Substitutions in an antibody Fv against a bacterial Ner DNA-binding protein

The target was a bacterial Ner winged helix-turn-helix DNA-binding domain-containing protein: MMQQDWHPADIIAALKKRGTSLAAVSRNAGLASSTLTNALNRRWPKGERLIAEALGIAPEQIWPSRYR

The starting design was an antibody Fv made up of VH and VL: VH: EVQLVQSGAEVKKPGASVKVSCKASGYTITDHSHHWVRQAPGQGLEWIGYINLFLDKITYRRKFQGRVTMTADTSTSTVYMELSSLRSEDTAVYYCARQKIPVTYDDLDIYWGQGTLVTVSS VL: DVQVTQSPSSLSASVGDRVTITCRSSQSIEDPDEENVVSWYLHKPGKAPQLLIYENSNRASGVPDRFSGSGSGTDFTLTISSLQPEDFATYYCQQQYGGKMTFGQGTKVEIK

Predicted structure:
Amino acid sequence: MMQQDWHPADIIAALKKRGTSLAAVSRNAGLASSTLTNALNRRWPKGERLIAEALGIAPEQIWPSRYR
Amino acid sequence: EVQLVQSGAEVKKPGASVKVSCKASGYTITDHSHHWVRQAPGQGLEWIGYINLFLDKITYRRKFQGRVTMTADTSTSTVYMELSSLRSEDTAVYYCARQKIPVTYDDLDIYWGQGTLVTVSS
Amino acid sequence: DVQVTQSPSSLSASVGDRVTITCRSSQSIEDPDEENVVSWYLHKPGKAPQLLIYENSNRASGVPDRFSGSGSGTDFTLTISSLQPEDFATYYCQQQYGGKMTFGQGTKVEIK
Repeated sequence: MMQQDWHPADIIAALKKRGTSLAAVSRNAGLASSTLTNALNRRWPKGERLIAEALGIAPEQIWPSRYR
Repeated sequence: EVQLVQSGAEVKKPGASVKVSCKASGYTITDHSHHWVRQAPGQGLEWIGYINLFLDKITYRRKFQGRVTMTADTSTSTVYMELSSLRSEDTAVYYCARQKIPVTYDDLDIYWGQGTLVTVSS
Repeated sequence: DVQVTQSPSSLSASVGDRVTITCRSSQSIEDPDEENVVSWYLHKPGKAPQLLIYENSNRASGVPDRFSGSGSGTDFTLTISSLQPEDFATYYCQQQYGGKMTFGQGTKVEIK
């Protein structure tokens, strides 16, 4: 089966399992707590890198469709 | 390993400027933010501002707006803070601090330089 | 600008005492998805500040478990469950909001 983009719920859960959150990653980058949610909904390469770094994997593993 | 090495102590007269350097090693400065914080004798810690090279954003505390300039030189991995129109109350130890952005590294939230004493006296 | 107010400004304590320091943020939160988050620092003269607690309650690497943080909303607490000789220092709460750092005025913990 082709690799598909992670569901937003799976991204949020994976962050929580690592002891962080989307809001925490956003704040630590100097953004408002809710801003990084935009990366779940639309293409935003810098926001995608912030999430991917927090998960310890490449952004194309989370959103294969955005990096084709 | 992450290291932040600041320039040496400075003695300045009122009205002069000072430029403090903070040389980074062990990480890529363009993926981080760097804060400047000072402590005057007998006083608490006071944030001056930051340069966020990841977002290309510079922000100063309002009280320093117009007197402070923060810059970076990526070729030398160095960030700078310049404070102008110095007064005696600007006498302080000035710290640079790197804020961790990627949470997957085994780093603390903030790494600090050793501090730079700036003395402003007539 | 956000203000962060610590209490007390100083205290005297003995080795073994339980010490509690409080911190209040002036930042009001109207968006239900926002929250105030603080860090706590230990600072001794001639040394760089040392991070103790981040994100309200998480201990930084290498920080002893006698240090704990709690709180939410606008009120936050640092607790030292059994004060040790190396804990006599000045403690700061610090909040980031919109990328800006705000430090409390500090709490000096002195030996009785």

The site took in target A24, R27, N28, A29, S34, K46, R49, L50, E53 and A54 in helices, and G30, L31, A32, S33 and W44 in loops. Residues are numbered sequentially along each chain, not by an antibody scheme. All structures and outcomes came from computation, and none from experiment.

The first mutant was VH V103L, which lengthened a hydrophobic side chain in CDR-H3. What the valine touched was unknown, because the starting design could not be placed reliably on the target. The short version for V103L: likely worse binding. The mutant had no dependable placement either, so no contact explained the loss.

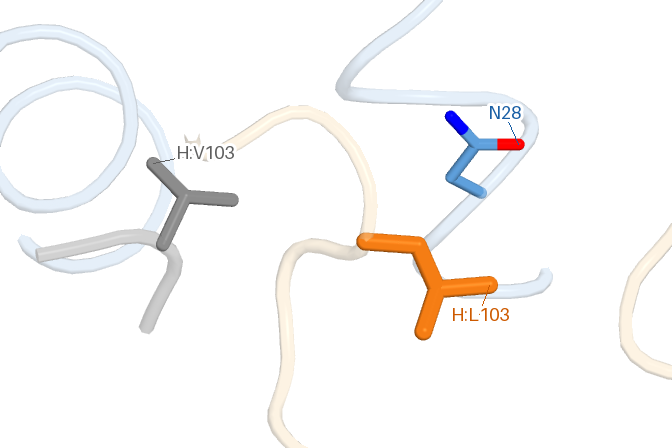
VH V103L near target N28, with the old binder laid onto the new pose, the old side chain gray, the new one orange and the target residue blue. Each close-up shows one of several predicted models, with close polar atoms joined by dashes; some don't hold up in repeat predictions, and the text doesn't count them.

VL V37E put an acid in place of a CDR-L1 valine whose partners were likewise unknown. This binder was expected to bind less avidly than the best design so far, still the starting one. A negative charge may have been a poor substitute for a small nonpolar group.

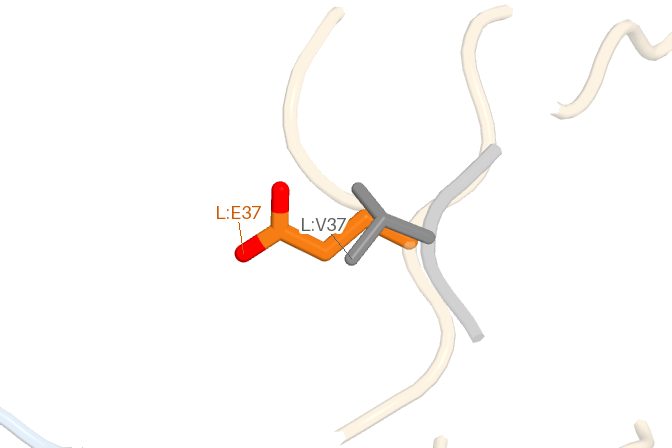
VL V37E, with the old binder overlaid and no target residue close enough to draw.

VL G99H added an imidazole side chain in CDR-L3. Predicted affinity after the substitution was reduced. Glycine takes little room and allows backbone angles that other residues resist, and either property could have mattered.

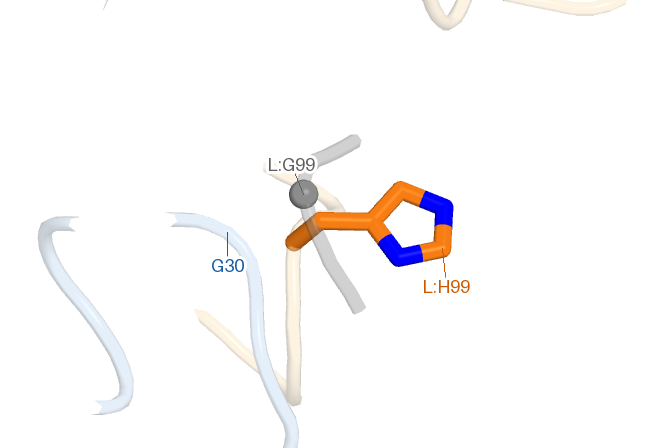
VL G99H beside target G30.

VL G98K+G99Y replaced both adjacent CDR-L3 glycines, one with a long cation and the other with an aromatic ring. Set against the starting design, this mutant was a weaker binder in the prediction. That agreed with a preference for glycine at VL 99, although the effect of the lysine could not be separated.

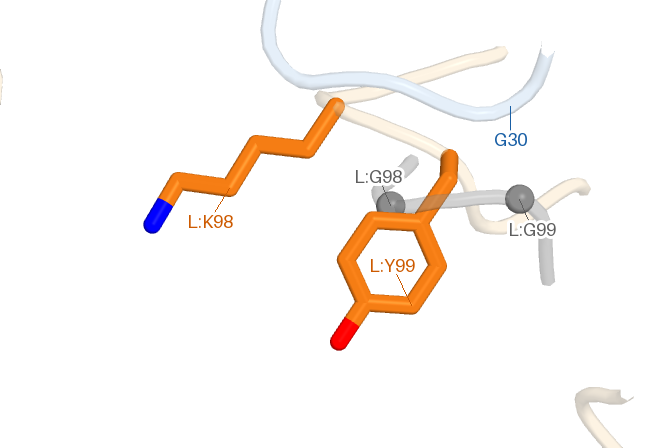
VL G98K+G99Y with target G30.

VH F54L+K57N exchanged a ring for an aliphatic side chain and a positive charge for a neutral amide, both in CDR-H2. Its computed binding resembled that of the starting design, and the pair was not kept. Leucine may have preserved enough hydrophobic character, or the two effects may have cancelled.

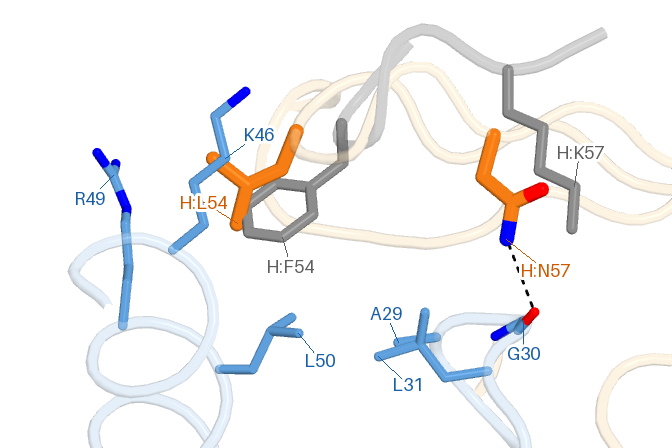
VH F54L+K57N among target A29, G30, L31, K46, R49 and L50.

VH V103W+T104H put rings in place of two small, branched CDR-H3 residues. The pair probably left the binder holding the target less tightly. As with leucine at VH 103, extra bulk was a plausible cause, but the histidine could also have contributed.

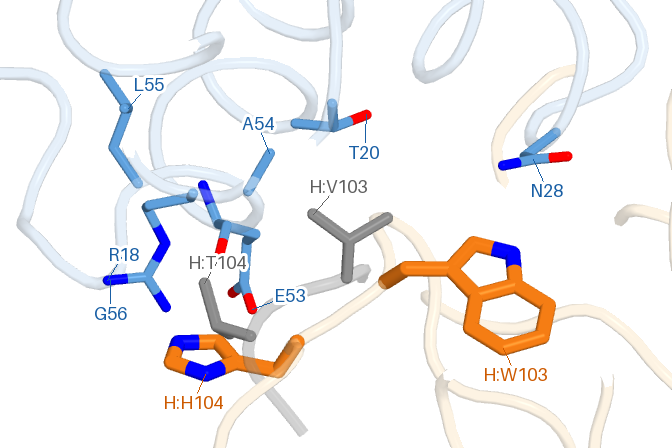
VH V103W+T104H with target R18, T20, N28, E53, A54, L55 and G56.

VH V103W was then made alone, leaving VH T104 in place. In short, the prediction was worse binding. Tryptophan was therefore unfavorable even without the histidine. Taken with the leucine result, this suggested that the position suited a compact side chain.

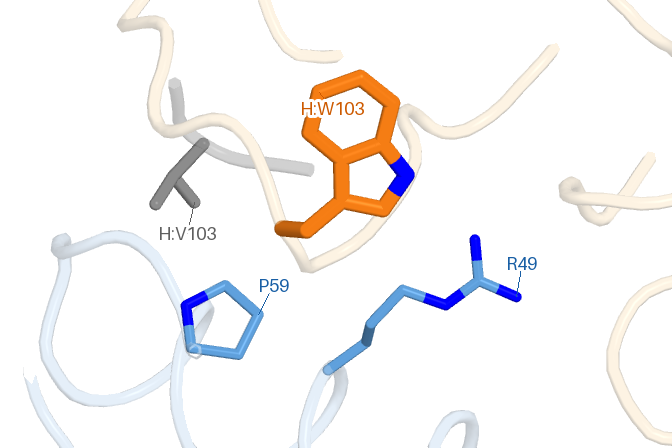
VH V103W near target R49 and P59, with the old binder overlaid.

VH L55W enlarged a CDR-H2 leucine to an indole. The mutant was predicted to bind less avidly than the starting design. No reliable contacts were available to explain this, though a broad, rigid ring may have been harder to accommodate than leucine.

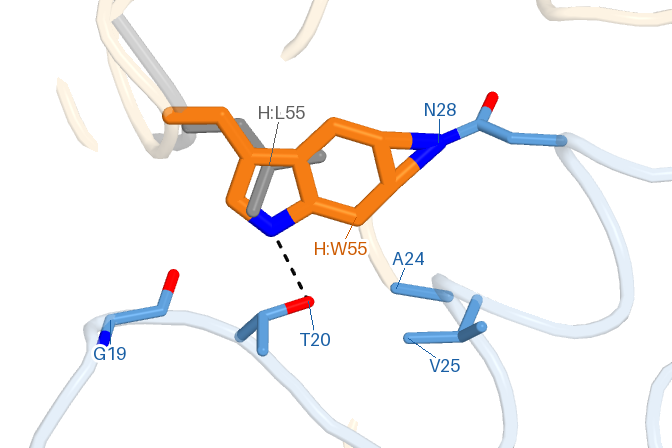
VH L55W with target G19, T20, A24, V25 and N28, the old binder superimposed.

VH N52V+K100T removed an amide from CDR-H2 and a positive charge from CDR-H3. Modelled affinity fell. Both new residues branch close to the backbone and might have altered the shape of their loops, but neither could be singled out.

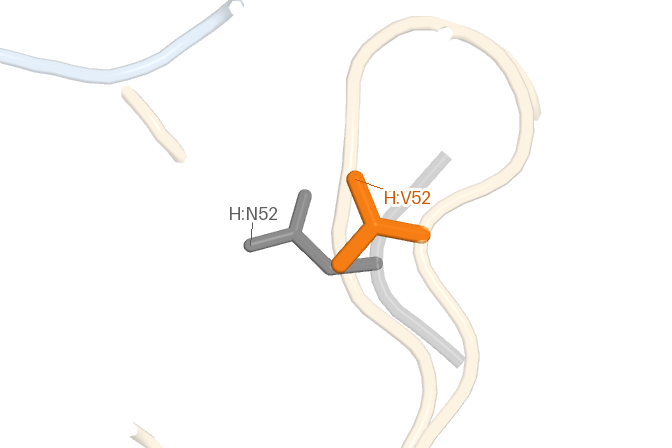
VH N52V, with the old binder overlaid and no target residue within drawing range.

VH N52T+VL E34R put a hydroxyl-bearing side chain at the same CDR-H2 position and reversed a charge in CDR-L1. Compared with the starting design, it was a weaker predicted binder. Threonine may not have reproduced the hydrogen bonding of asparagine, and arginine may have been unwelcome near a target rich in basic residues.

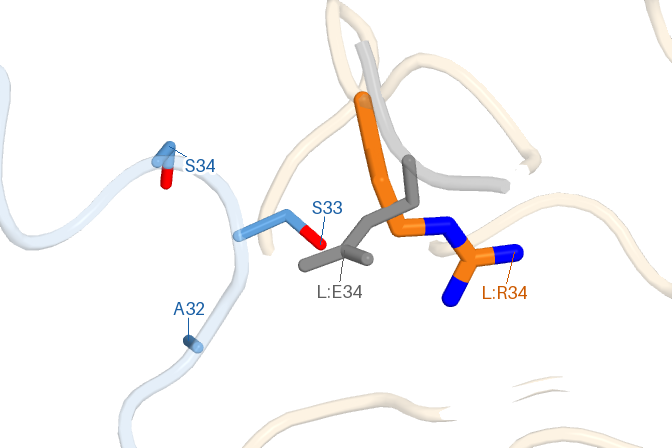
VL E34R beside target A32, S33 and S34.

VL E34R+V37I combined that charge reversal with a slightly larger hydrophobic residue in the same loop. Its computed binding trailed that of the starting design. Both mutants carrying VL R34 had now lost ground, which cast suspicion on the arginine without isolating it.

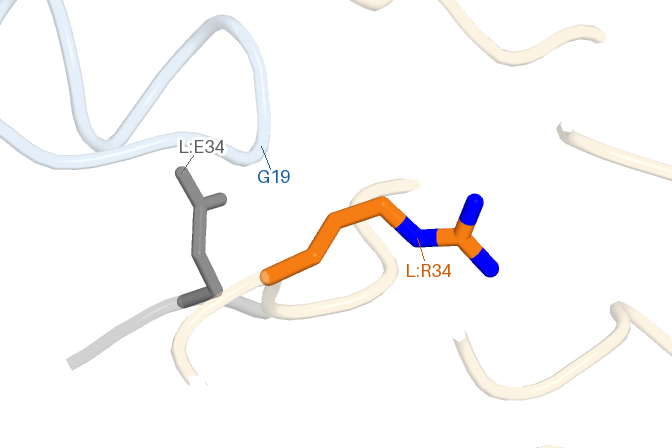
VL E34R near target G19, with the old binder superimposed.

VH N52L swapped the CDR-H2 amide for a nonpolar group of similar size. This probably left the Fv binding less tightly. Because it was a single substitution, it pointed to a need for the asparagine's amide, a reading that also fitted the valine and threonine mutants.

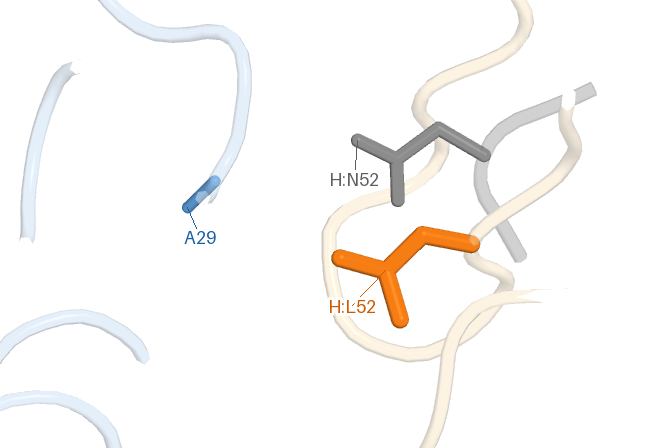
VH N52L next to target A29.

VL M101Y replaced a flexible CDR-L3 methionine, whose contacts were unknown, with a phenol ring. The short version for M101Y: likely far better binding. It became the best design so far and was carried forward. The Fv now had a well-defined position on the target, yet the tyrosine only grazed target R27 and G30. So light a touch did not explain so large a gain. The ring may have braced CDR-L3 or the junction of VH and VL, helping other residues meet the target.

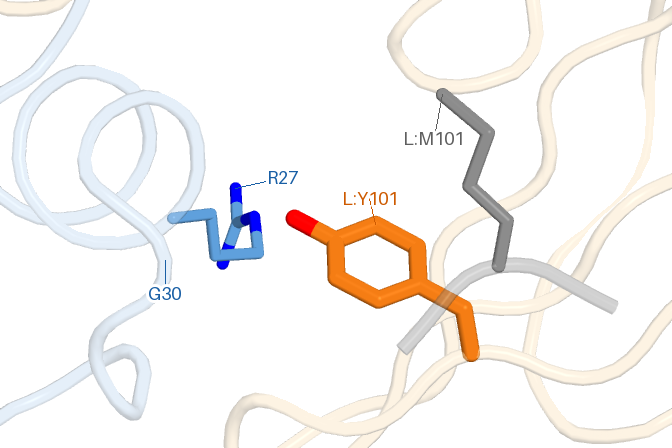
VL M101Y with target R27 and G30.

VH D106G, made on the VL M101Y background, removed a CDR-H3 aspartate that had no consistent contact with the target. The mutant was expected to bind more avidly than the best design so far, and it was kept. Glycine made no consistent contact either, and neighboring VH Y105 ceased to rest against target G19. The benefit was presumably indirect, with greater backbone freedom or one less negative charge letting the loop settle differently.

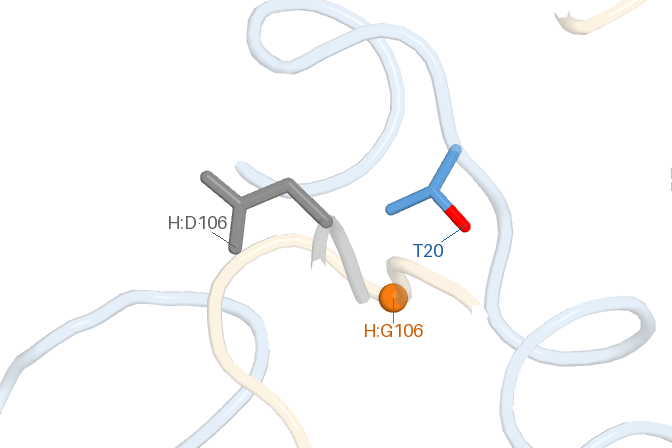
VH D106G near target T20, with the old binder overlaid.

VH Y105P+D107I changed the CDR-H3 residues on both sides of the new glycine. The tyrosine had lain against target R18 and G56, while the aspartate had no lasting target partner. Predicted binding surpassed that of the best design so far, and both substitutions were retained. The proline sat against target A54, and the isoleucine found no regular contact. Elsewhere, salt bridges from VH D31 to target R49 and from VH D56 to target K46 disappeared. A stiffer, less acidic CDR-H3 may have fitted well enough to outweigh those losses, but the gain could not be assigned to either substitution alone.

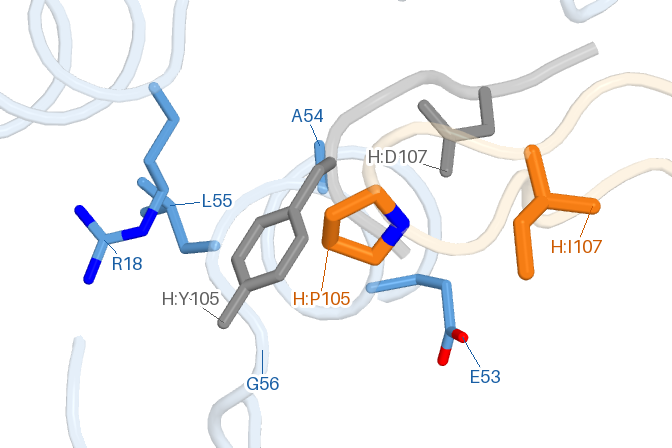
VH Y105P+D107I with target R18, E53, A54, L55 and G56.

The overall best design carried VL M101Y and VH Y105P+D106G+D107I. It was predicted to bind far better than the starting design, with a confidently modelled interface.

Its sequence was: VH: EVQLVQSGAEVKKPGASVKVSCKASGYTITDHSHHWVRQAPGQGLEWIGYINLFLDKITYRRKFQGRVTMTADTSTSTVYMELSSLRSEDTAVYYCARQKIPVTPGILDIYWGQGTLVTVSS VL: DVQVTQSPSSLSASVGDRVTITCRSSQSIEDPDEENVVSWYLHKPGKAPQLLIYENSNRASGVPDRFSGSGSGTDFTLTISSLQPEDFATYYCQQQYGGKYTFGQGTKVEIK

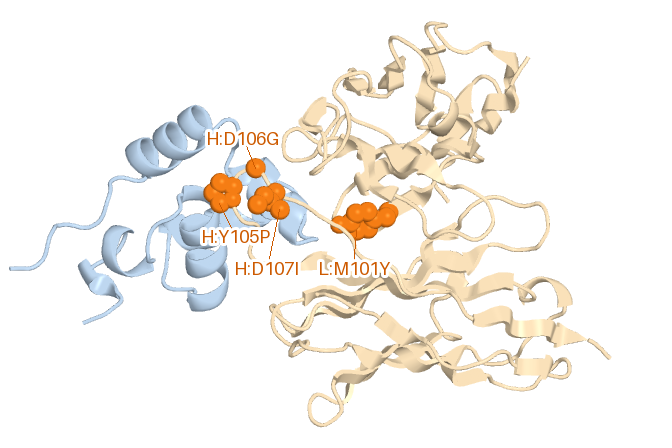
The whole final complex, with the target pale blue, the binder pale orange and the side chains that differ from the start as orange spheres.

In this model, much of the interface centered on the target stretch from A24 to S33. Target R27 formed salt bridges with VL E35 and VL E55, lay against VL V37, and made a backbone hydrogen bond with VL Q96. The target backbone that followed was met by further polar side chains: VH Q99 at target N28, VH N52 at target A29, VH Y50 at target G30 and VL E34 at target S33. These bonds offered a possible reason, in hindsight, for the losses in mutants that replaced VH N52 or VL E34.

VH supplied most of the nonpolar contact. VH F54 lay against target K46, R49 and L50, while VH L55 and K57 covered target L31. In CDR-H3, VH I101 met target A29, VH P102 met target L50 and E53, VH V103 and L108 met target N28, and VH P105 met target A54. VH T104 added a hydrogen bond to target E53.

The predictions thus favored acids at VL 35 and 55 around target R27, hydrogen-bonding side chains along the target backbone, notably asparagine at VH 52, and modestly sized hydrophobic residues at VH 55, VH 103 and VL 37. They also favored residues with little direct contact, above all tyrosine at VL 101, along with a less acidic proline, glycine and isoleucine run at VH 105 to 107. They went against extra bulk at VH 55, VH 103 and VL 99, an acid at VL 37, loss of the VH 52 amide and, less certainly, arginine at VL 34.